# Tuning a minibinder against a MarR family regulator

The target is a MarR family transcriptional regulator from Pseudonocardiaceae, or possibly one domain of it. The binding site combines two stretches of its chain: a run of loops and short helices toward the N-terminus, and a helical segment near the C-terminus.

Target sequence: MAMNDPSLALIEHALGRLRRNQTRRSLGKIAEQHPPAQVDLSLIPVLYAVEEGAEAGTEGVTVGLVAERIGLDPSRASRMVGSAIQAGYVERVASQTDGRRIQLRLTDAGAKLAEEAHKFRQAFLGQAIAHWSEHDRTELARLFSRFTEDLSKTDPC

The starting design is a 64-residue minibinder with four helices: GPSRAQRAALAKILKADGDENAMFVLYFAIKENPDKEEEIIREIAEALGMDYEDVYEAIESLAQ

This is the structural model for those sequences.
Amino acid sequence: MAMNDPSLALIEHALGRLRRNQTRRSLGKIAEQHPPAQVDLSLIPVLYAVEEGAEAGTEGVTVGLVAERIGLDPSRASRMVGSAIQAGYVERVASQTDGRRIQLRLTDAGAKLAEEAHKFRQAFLGQAIAHWSEHDRTELARLFSRFTEDLSKTDPC
Amino acid sequence: GPSRAQRAALAKILKADGDENAMFVLYFAIKENPDKEEEIIREIAEALGMDYEDVYEAIESLAQ
């Protein structure tokens, strides 16, 4: 016997709206006409992936882990990591336990850019839920973090 | 952090369009080239039907 679960239906609908909102907006043309002259903001996801750090039980952040975290094939992820290194945001470091293995870490410039991007996104997010109680904000943070963690343990493909 | 007025201005942008990614790009474009700020704010205001001052306040809130 199958039961309709109205909570799952609401979650599914909300996820669909989030996906739609991220792909079509009226300001996109303005942004395309006024790109930053120096910073390559397409590298931010790489910076976030490196910033997140090693998985439990592993030593460091590899290009393969970055590829997994940003959802790209290894070849494309490797190119983006190379661009982040050339831009001065990411650096290679040798593994302490296996010097032939290369790990990634943020430079001071990369950490500063990532911090600035976090501040922007949190300010924008904060406006969307500015009218929420502190309790509801805390509960969303807890439940949404648990939800996304559980999803990452399931093969999303 | 941003004032109550600055938060209200940013909320107007979110309600009108909500294009966080475009605003992210435009914020950094202004930061790198302040000479473009007036032009970019005017274009945003026109596209969203907002007052120039409200868009300016929203951008300022992101600098804090």
């Amino acid at each position: 016997m199958a039961m309709n679960d109205p909570s799952l239906a609401l979650i599914e609908h909300a996820l669909g709206r989030l996906r739609r909102n991220q792909t079509r907006r009226s300001l996109g043309k303005i942004a395309e006409q006024h790109p930053p002259a120096q910073v390559d903001l397409s590298l931010i996801p790489v910076l976030y992936a490196v910033e997140e750090g090693a998985e439990a039980g592993t030593e460091g952040v590899t290009v393969g882990l970055v590829a997994e975290r940003i959802g790209l094939d290894p070849s494309r992820a490797s190119r983006m990591v190379g661009s982040a290194i050339q831009a001065g945001y990411v650096e290679r470091v040798a593994s302490q336990t296996d010097g032939r293995r290369i790990q990634l870490r943020l430079t001071d410039a990369g950490a500063k850019l990532a911090e600035e991007a976090h501040k922007f996104r949190q300010a924008f997010l904060g406006q969307a839920i500015a009218h929420w109680s502190e309790h509801d904000r805390t509960e969303l943070a807890r439940l949404f973090s648990r939800f996304t963690e559980d999803l990452s343990k399931t093969d999303p493909c | 952090g941003p004032s109550r007025a600055q938060r209200a201005a940013l909320a107007k942008i979110l309600k009108a369009d909500g294009d966080e990614n475009a605003m992210f790009v435009l914020y950094f474009a202004i930061k790198e080239n302040p000479d473009k700020e007036e032009e970019i704010i005017r274009e945003i205001a026109e596209a969203l039907g907002m007052d120039y001052e409200d868009v300016y306040e929203a951008i300022e809130s992101l600098a804090q």

All structures and binding effects here are computed predictions, not measurements. Each candidate adds mutations to the running best, which is initially the starting design. Mutations are always in the binder, and target residues are labelled as such.

## 1. K31Q, E43M, L48E

Relative to the running best, K31Q, E43M and L48E make the predicted interaction much weaker. In the running best, K31 forms a salt bridge with target E116, E43 hydrogen-bonds to target H34, and L48 rests against target L27. The mutations remove two charged partners and put a charge beside a leucine. Any could be responsible, and the variant has no reliable pose to inspect.

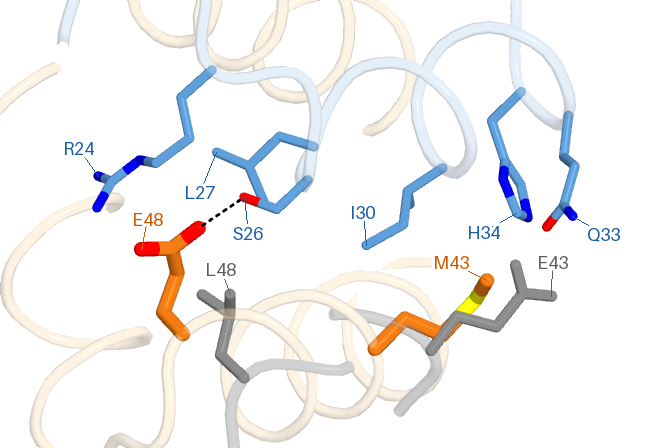
E43M and L48E near target L27, I30 and H34, with old side chains gray, new ones orange and target residues blue. Only one of the repeated predictions is pictured each time, with dashes for its possible hydrogen bonds; a bond that most other predictions lack is treated as absent in the text.

## 2. F24Y, E39K, L62V

Predicted affinity for the F24Y, E39K, L62V variant drops sharply. F24, on helix 2, normally sits among target L41, I44, A117, F120 and R121, while E39 touches target H34 and L62 meets target F120. A hydroxyl in a mostly nonpolar pocket, a charge reversal and a shorter side chain are all suspects, but the docking is too uncertain to separate them.

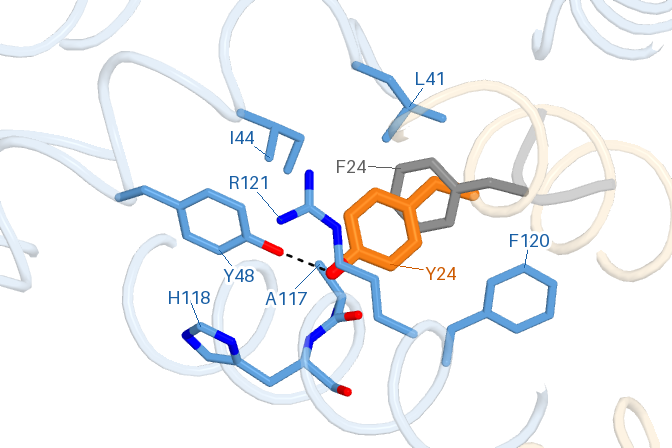
F24Y among target L41, I44, A117, F120 and R121.

## 3. L10A, E20A, L62M

Swapping in L10A, E20A and L62M is expected to leave a weaker binder. A10 loses the leucine's contacts with target F124 and Q127. A20 still touches target F124 but gives up the salt bridge to target R121. M62 reaches target F124 as well as F120. The whole pose also shifts, breaking the hydrogen bond from D17 to target S26, so no single mutation can be blamed.

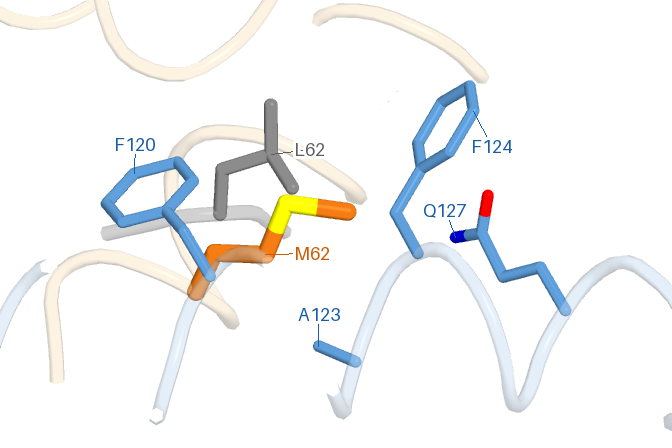
L62M beside target F120, A123 and F124.

## 4. D17Q, M23G, L62V

For the D17Q, M23G, L62V variant, modelled binding is far weaker than that of the running best, with no dependable placement. D17, in the loop after helix 1, had hydrogen-bonded to target S26 and the backbone of target L27. M23 had bridged target L27 and F124. Glycine removes that bridge and tends to destabilize helices, though the other two mutations may contribute.

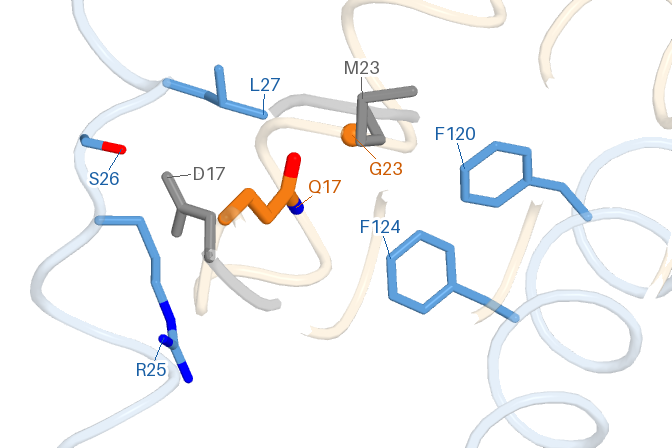
D17Q and M23G overlaid on the running best's pose, near target S26, L27 and F124.

## 5. L14A

With L14A applied, predicted binding is greatly reduced. L14, on helix 1, lies against target F124 and A128, and without it no convincing complex emerges. Since this mutation comes alone, the likely lesson is that the position needs more hydrophobic bulk than a methyl group, whether to cover the target or to support the binder's own fold.

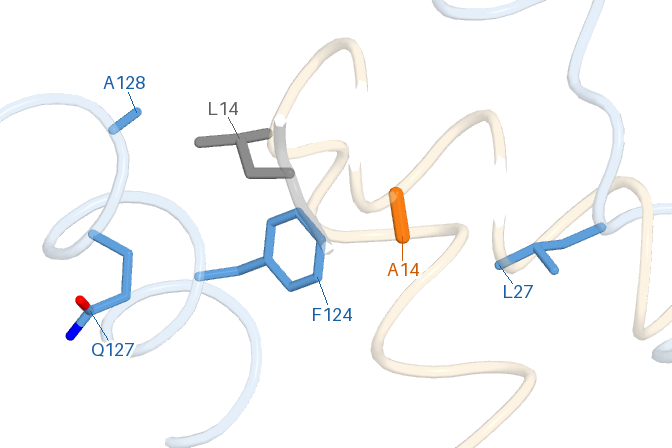
L14A overlaid on the running best's pose, beside target F124 and A128.

## 6. A8S, A22L, E39T

In the A8S, A22L, E39T variant, the binder's computed hold is much weaker. A8 has no persistent target contact, A22 sits against target L27, and E39 against target H34. Leucine may be too large for the space alanine occupies at 22, but with three mutations and no trustworthy pose, that is a guess.

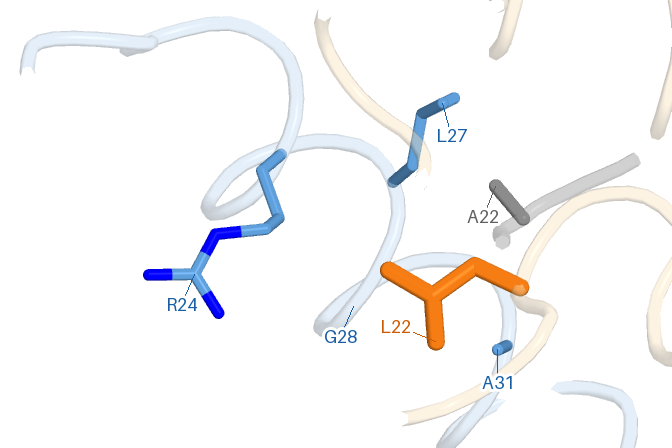
A22L near target L27, G28 and A31.

## 7. A11R, F28D, L48M

Compared with the running best, A11R, F28D and L48M greatly weaken the predicted interaction, leaving the pose unresolved. F28 had covered target P36, V39, L41, L113 and E116. Aspartate brings a negative charge to a largely greasy patch bordered by a glutamate, making it the leading suspect. A11 had no steady contact, and L48M keeps a hydrophobic residue at the position facing target L27.

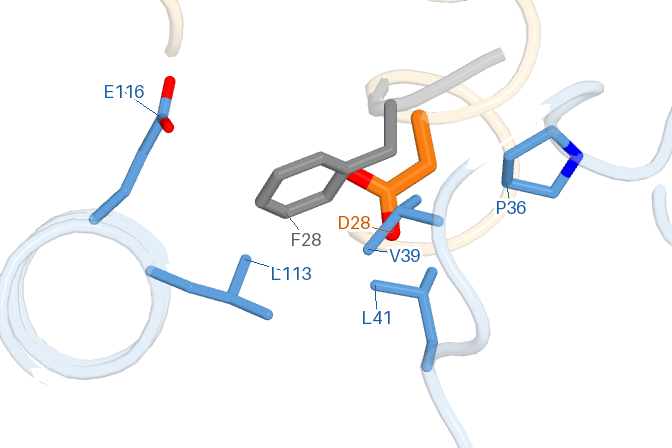
F28D overlaid on the running best's pose, among target P36, V39, L41, L113 and E116.

## 8. L14F, Y27H, E32G

Predicted affinity for the L14F, Y27H, E32G variant falls steeply, and its position on the target is uncertain. L14F puts a rigid ring where leucine met target F124, and Y27H shrinks the ring that lay against target F120. E32G removes a side chain that hydrogen-bonded to the backbone of target A37, Q38 and V39. Their individual costs are unknown.

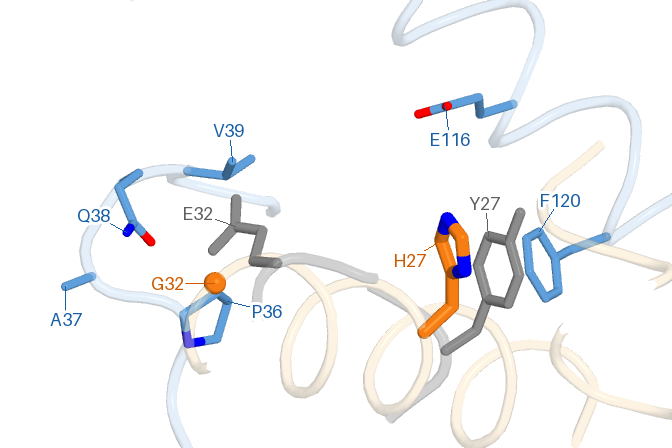
E32G and Y27H with target P36 to V39, E116 and F120.

## 9. E32S

Swapping in E32S should leave a roughly equal binder, according to the prediction. Serine keeps the hydrogen bond to the backbone of target A37 and loses those to target Q38 and V39, while binder A29 gains contact with target H34 and P36. A short hydroxyl side chain apparently does about as well here as glutamate. With no gain, the running best keeps E32.

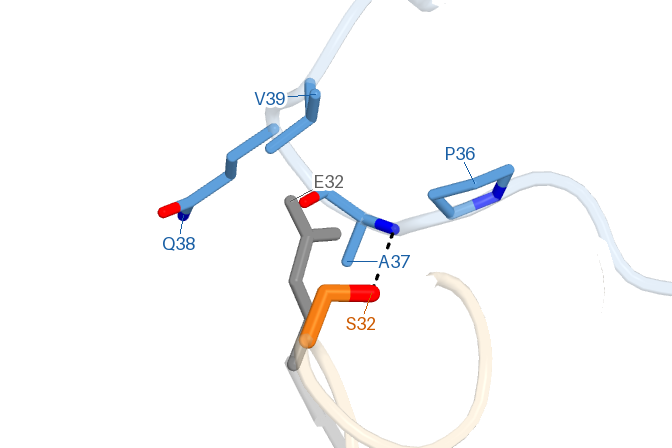
E32S beside target P36, A37, Q38 and V39.

## 10. L10I, M23R, L26P

The L10I, M23R, L26P variant is predicted to bind far more weakly than the running best and has no credible pose. L10I reshapes the side chain facing target F124 and Q127. M23R puts a charge where methionine touched target L27 and F124. L26P replaces the leucine against target I30 and A31 with a mid-helix proline, which could well distort helix 2.

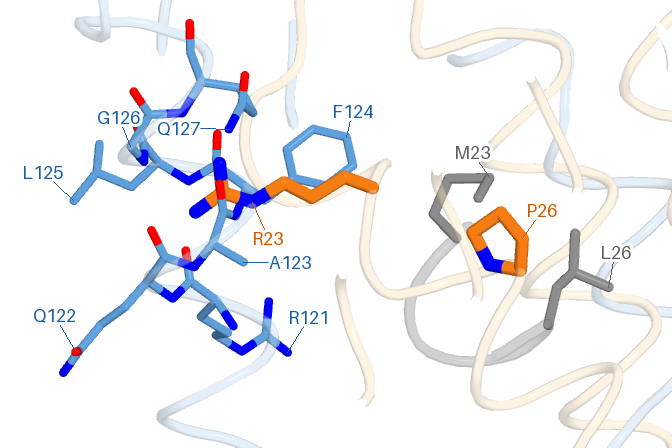
M23R and L26P overlaid on the running best's pose, with target R121 to Q127 drawn.

## 11. D17E, L26V, F28Q

With D17E, L26V and F28Q applied, binding is expected to be much reduced. No firm placement is found, so the old contacts are the only guide. Glutamate's extra carbon may misalign the hydrogen bonds to target S26 and L27, valine has less reach toward target I30, and glutamine is polar for the patch around target P36 and L41.

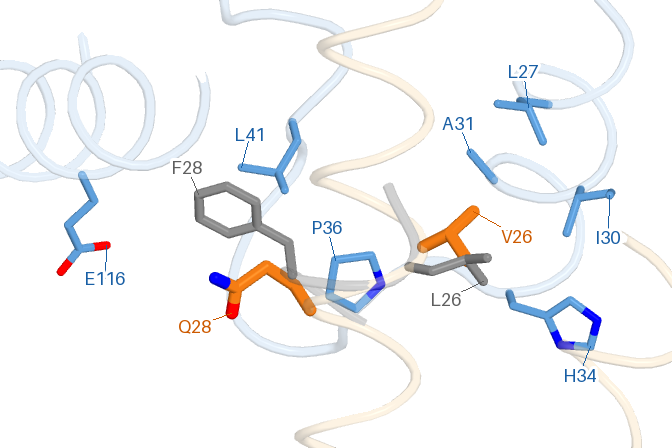
F28Q and L26V near target I30, A31, P36 and L41.

## 12. F24Y

In the F24Y variant, the predicted hold on the target is weaker. This isolates one mutation from candidate 2. Tyrosine still contacts target L41, I44, A117 and F120, but no longer R121, and it forms no hydrogen bond to the target. Burying an unpaired hydroxyl is a plausible cost. The milder drop suggests that E39K, L62V or both added to the earlier one.

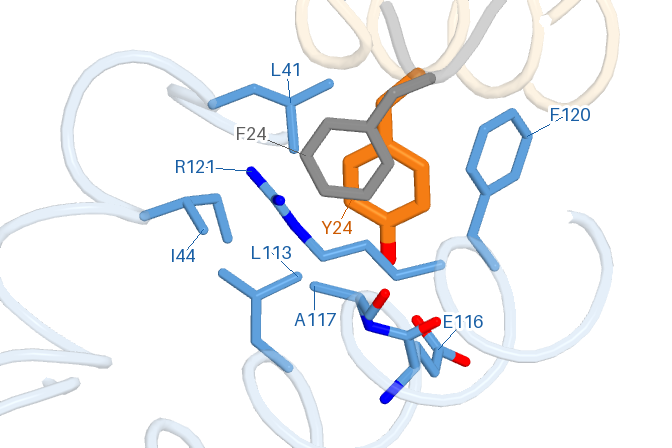
F24Y surrounded by target L41, I44, A117, F120 and R121.

## 13. E43K

Relative to the running best, E43K weakens the predicted interaction. E43, on helix 3, lies against target I30 and hydrogen-bonds to target H34. Neither lysine nor the methionine in candidate 1 can replace a carboxylate as the histidine's partner. That may explain the loss, although the variant's pose is too doubtful to confirm it.

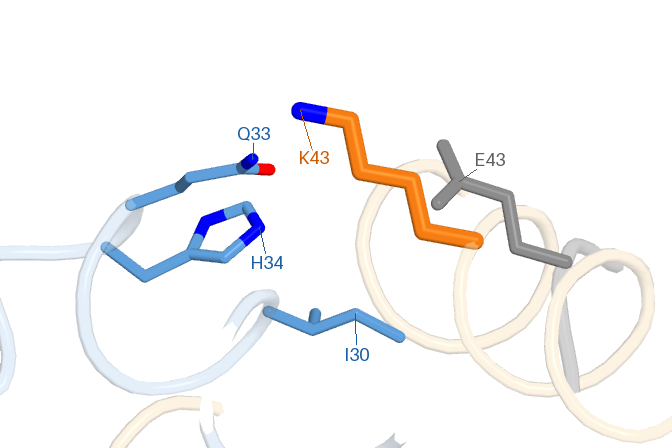
E43K near target I30, Q33 and H34.

## 14. A47E

Predicted affinity for the A47E variant goes up. Alanine at this helix 3 position only grazes target I30, whereas glutamate reaches target S26 and L27. No new salt bridge or hydrogen bond appears, so the gain probably comes from the longer side chain covering more surface. A47E is carried into the running best.

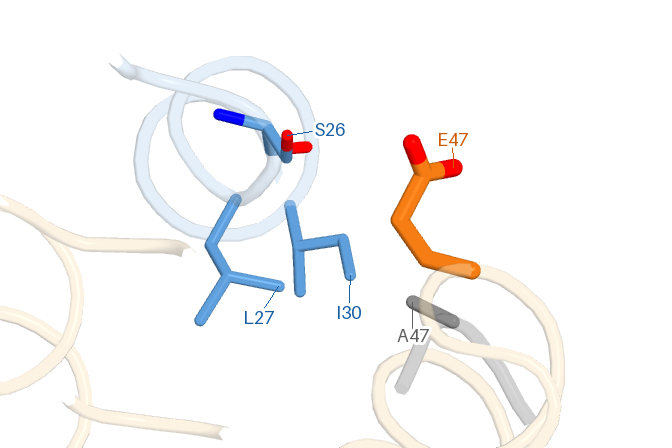
A47E beside target S26, L27 and I30.

## 15. A11Q, E20P, F28M

Swapping in A11Q, E20P and F28M gives a stronger binder in the prediction. Where A11 had no lasting contact, Q11 touches target Q127 and hydrogen-bonds to its backbone. P20 keeps contact with target F124 but loses the salt bridge to target R121, so that bridge looks dispensable. It sits at the start of helix 2, where proline is often comfortable.

M28 retains target P36, L41 and E116 while giving up V39 and L113. Unlike the aspartate and glutamine tried there, it is hydrophobic. The credit cannot be divided, and all three mutations join the running best.

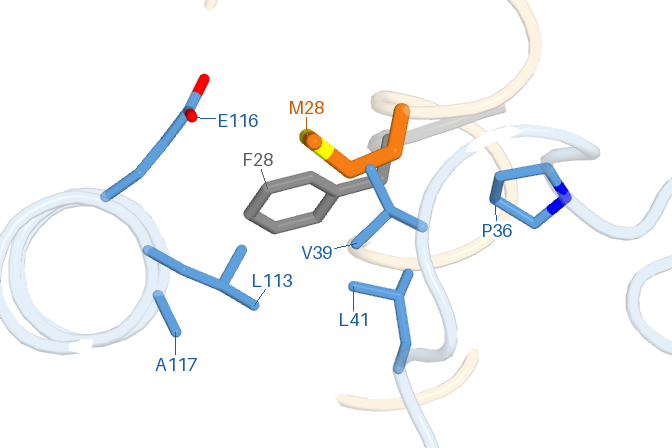
F28M among target P36, V39, L41, L113 and E116.

## 16. L10S, L26D, E32Y

For the L10S, L26D, E32Y variant, computed binding is far weaker than that of the running best, and no clear pose results. L26 now contacts target I30, A31 and H34, so aspartate would likely bury a charge. L10S shortens the side chain touching target Q127, and tyrosine at 32 may crowd the target loop around A37.

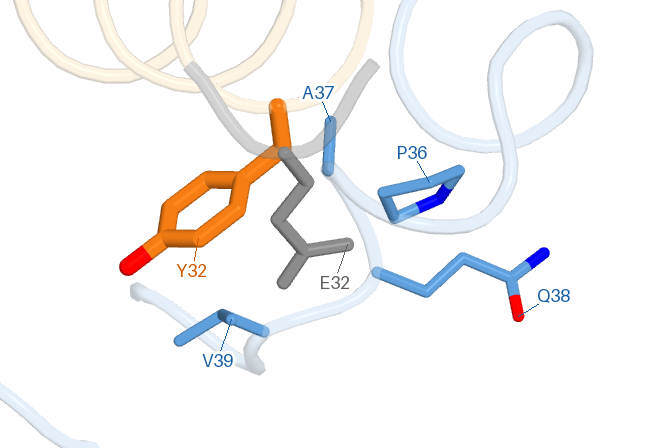
E32Y beside target P36, A37, Q38 and V39.

## 17. L26V, K36W, E39K

With L26V, K36W and E39K applied, predicted binding is heavily reduced and the docking becomes unreliable. All three positions border target H34, though K36 only brushes it. Shortening L26, adding a bulky indole and reversing a charge could each disturb that area. L26V and E39K have both appeared in earlier large losses, but never alone.

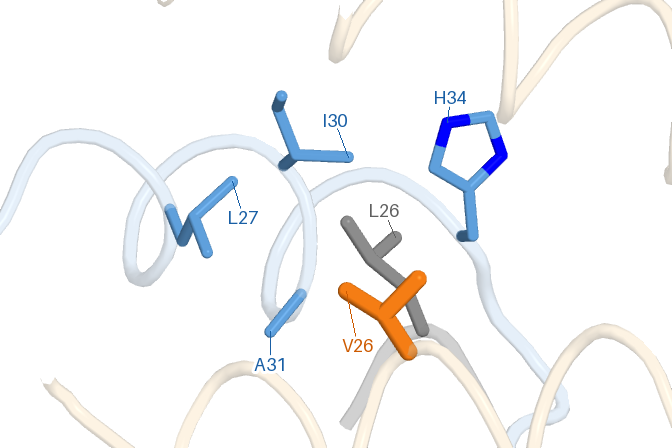
L26V near target L27, I30, A31 and H34.

## 18. I13L, L14I, E32T

In the I13L, L14I, E32T variant, the modelled hold is stronger. L13 keeps its predecessor's contact with target F124, and I14 likewise keeps target F124, Q127 and A128. T32 loses target P36 and Q38 but, like serine, hydrogen-bonds to the backbone of target A37. Elsewhere, binder L62 gains contact with target A123. These contacts do not clearly explain the gain, which may reflect a subtler improvement in fit. All three mutations are kept.

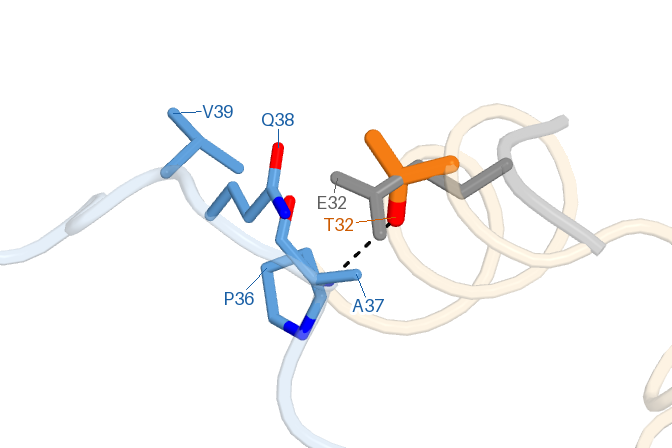
E32T beside target P36, A37, Q38 and V39.

## The overall best design

Candidate 18 is the overall best, carrying A11Q, I13L, L14I, E20P, F28M, E32T and A47E. Its interface is modelled with confidence, and it is predicted to bind far better than the starting design.

Final sequence: GPSRAQRAALQKLIKADGDPNAMFVLYMAIKTNPDKEEEIIREIAEELGMDYEDVYEAIESLAQ

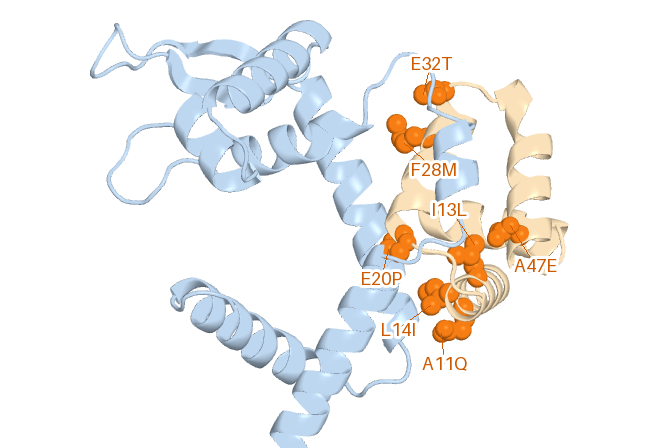
The final complex, with the target pale blue, the binder pale orange and side chains that differ from the start as orange spheres.

## What this target wants from a binder

The predictions favor a hydrophobic face centered on binder helix 2. Phenylalanine is preferred over tyrosine at 24, among target L41, I44, A117 and F120. M23 spans target L27, F120 and F124, L26 covers target I30, A31 and H34, and either phenylalanine or methionine at 28 meets target P36 and L41. On helix 1, position 14 suits leucine or isoleucine against target F124 and A128.

Around that face, the predictions favor glutamate at 43 for target H34, glutamate over alanine at 47 near target L27, and a hydrogen-bonding side chain at 32 for the backbone of target A37, where a small one suffices. The best design also pairs Q11 with target Q127, and Y27 and K31 with target E116, though none was tested alone.

The clearest mutations to avoid are L14A, F24Y and E43K, each of which lowers predicted binding by itself. Charged or helix-breaking residues at 23, 26 and 28 also look unfavorable, but that evidence comes only from combined mutations.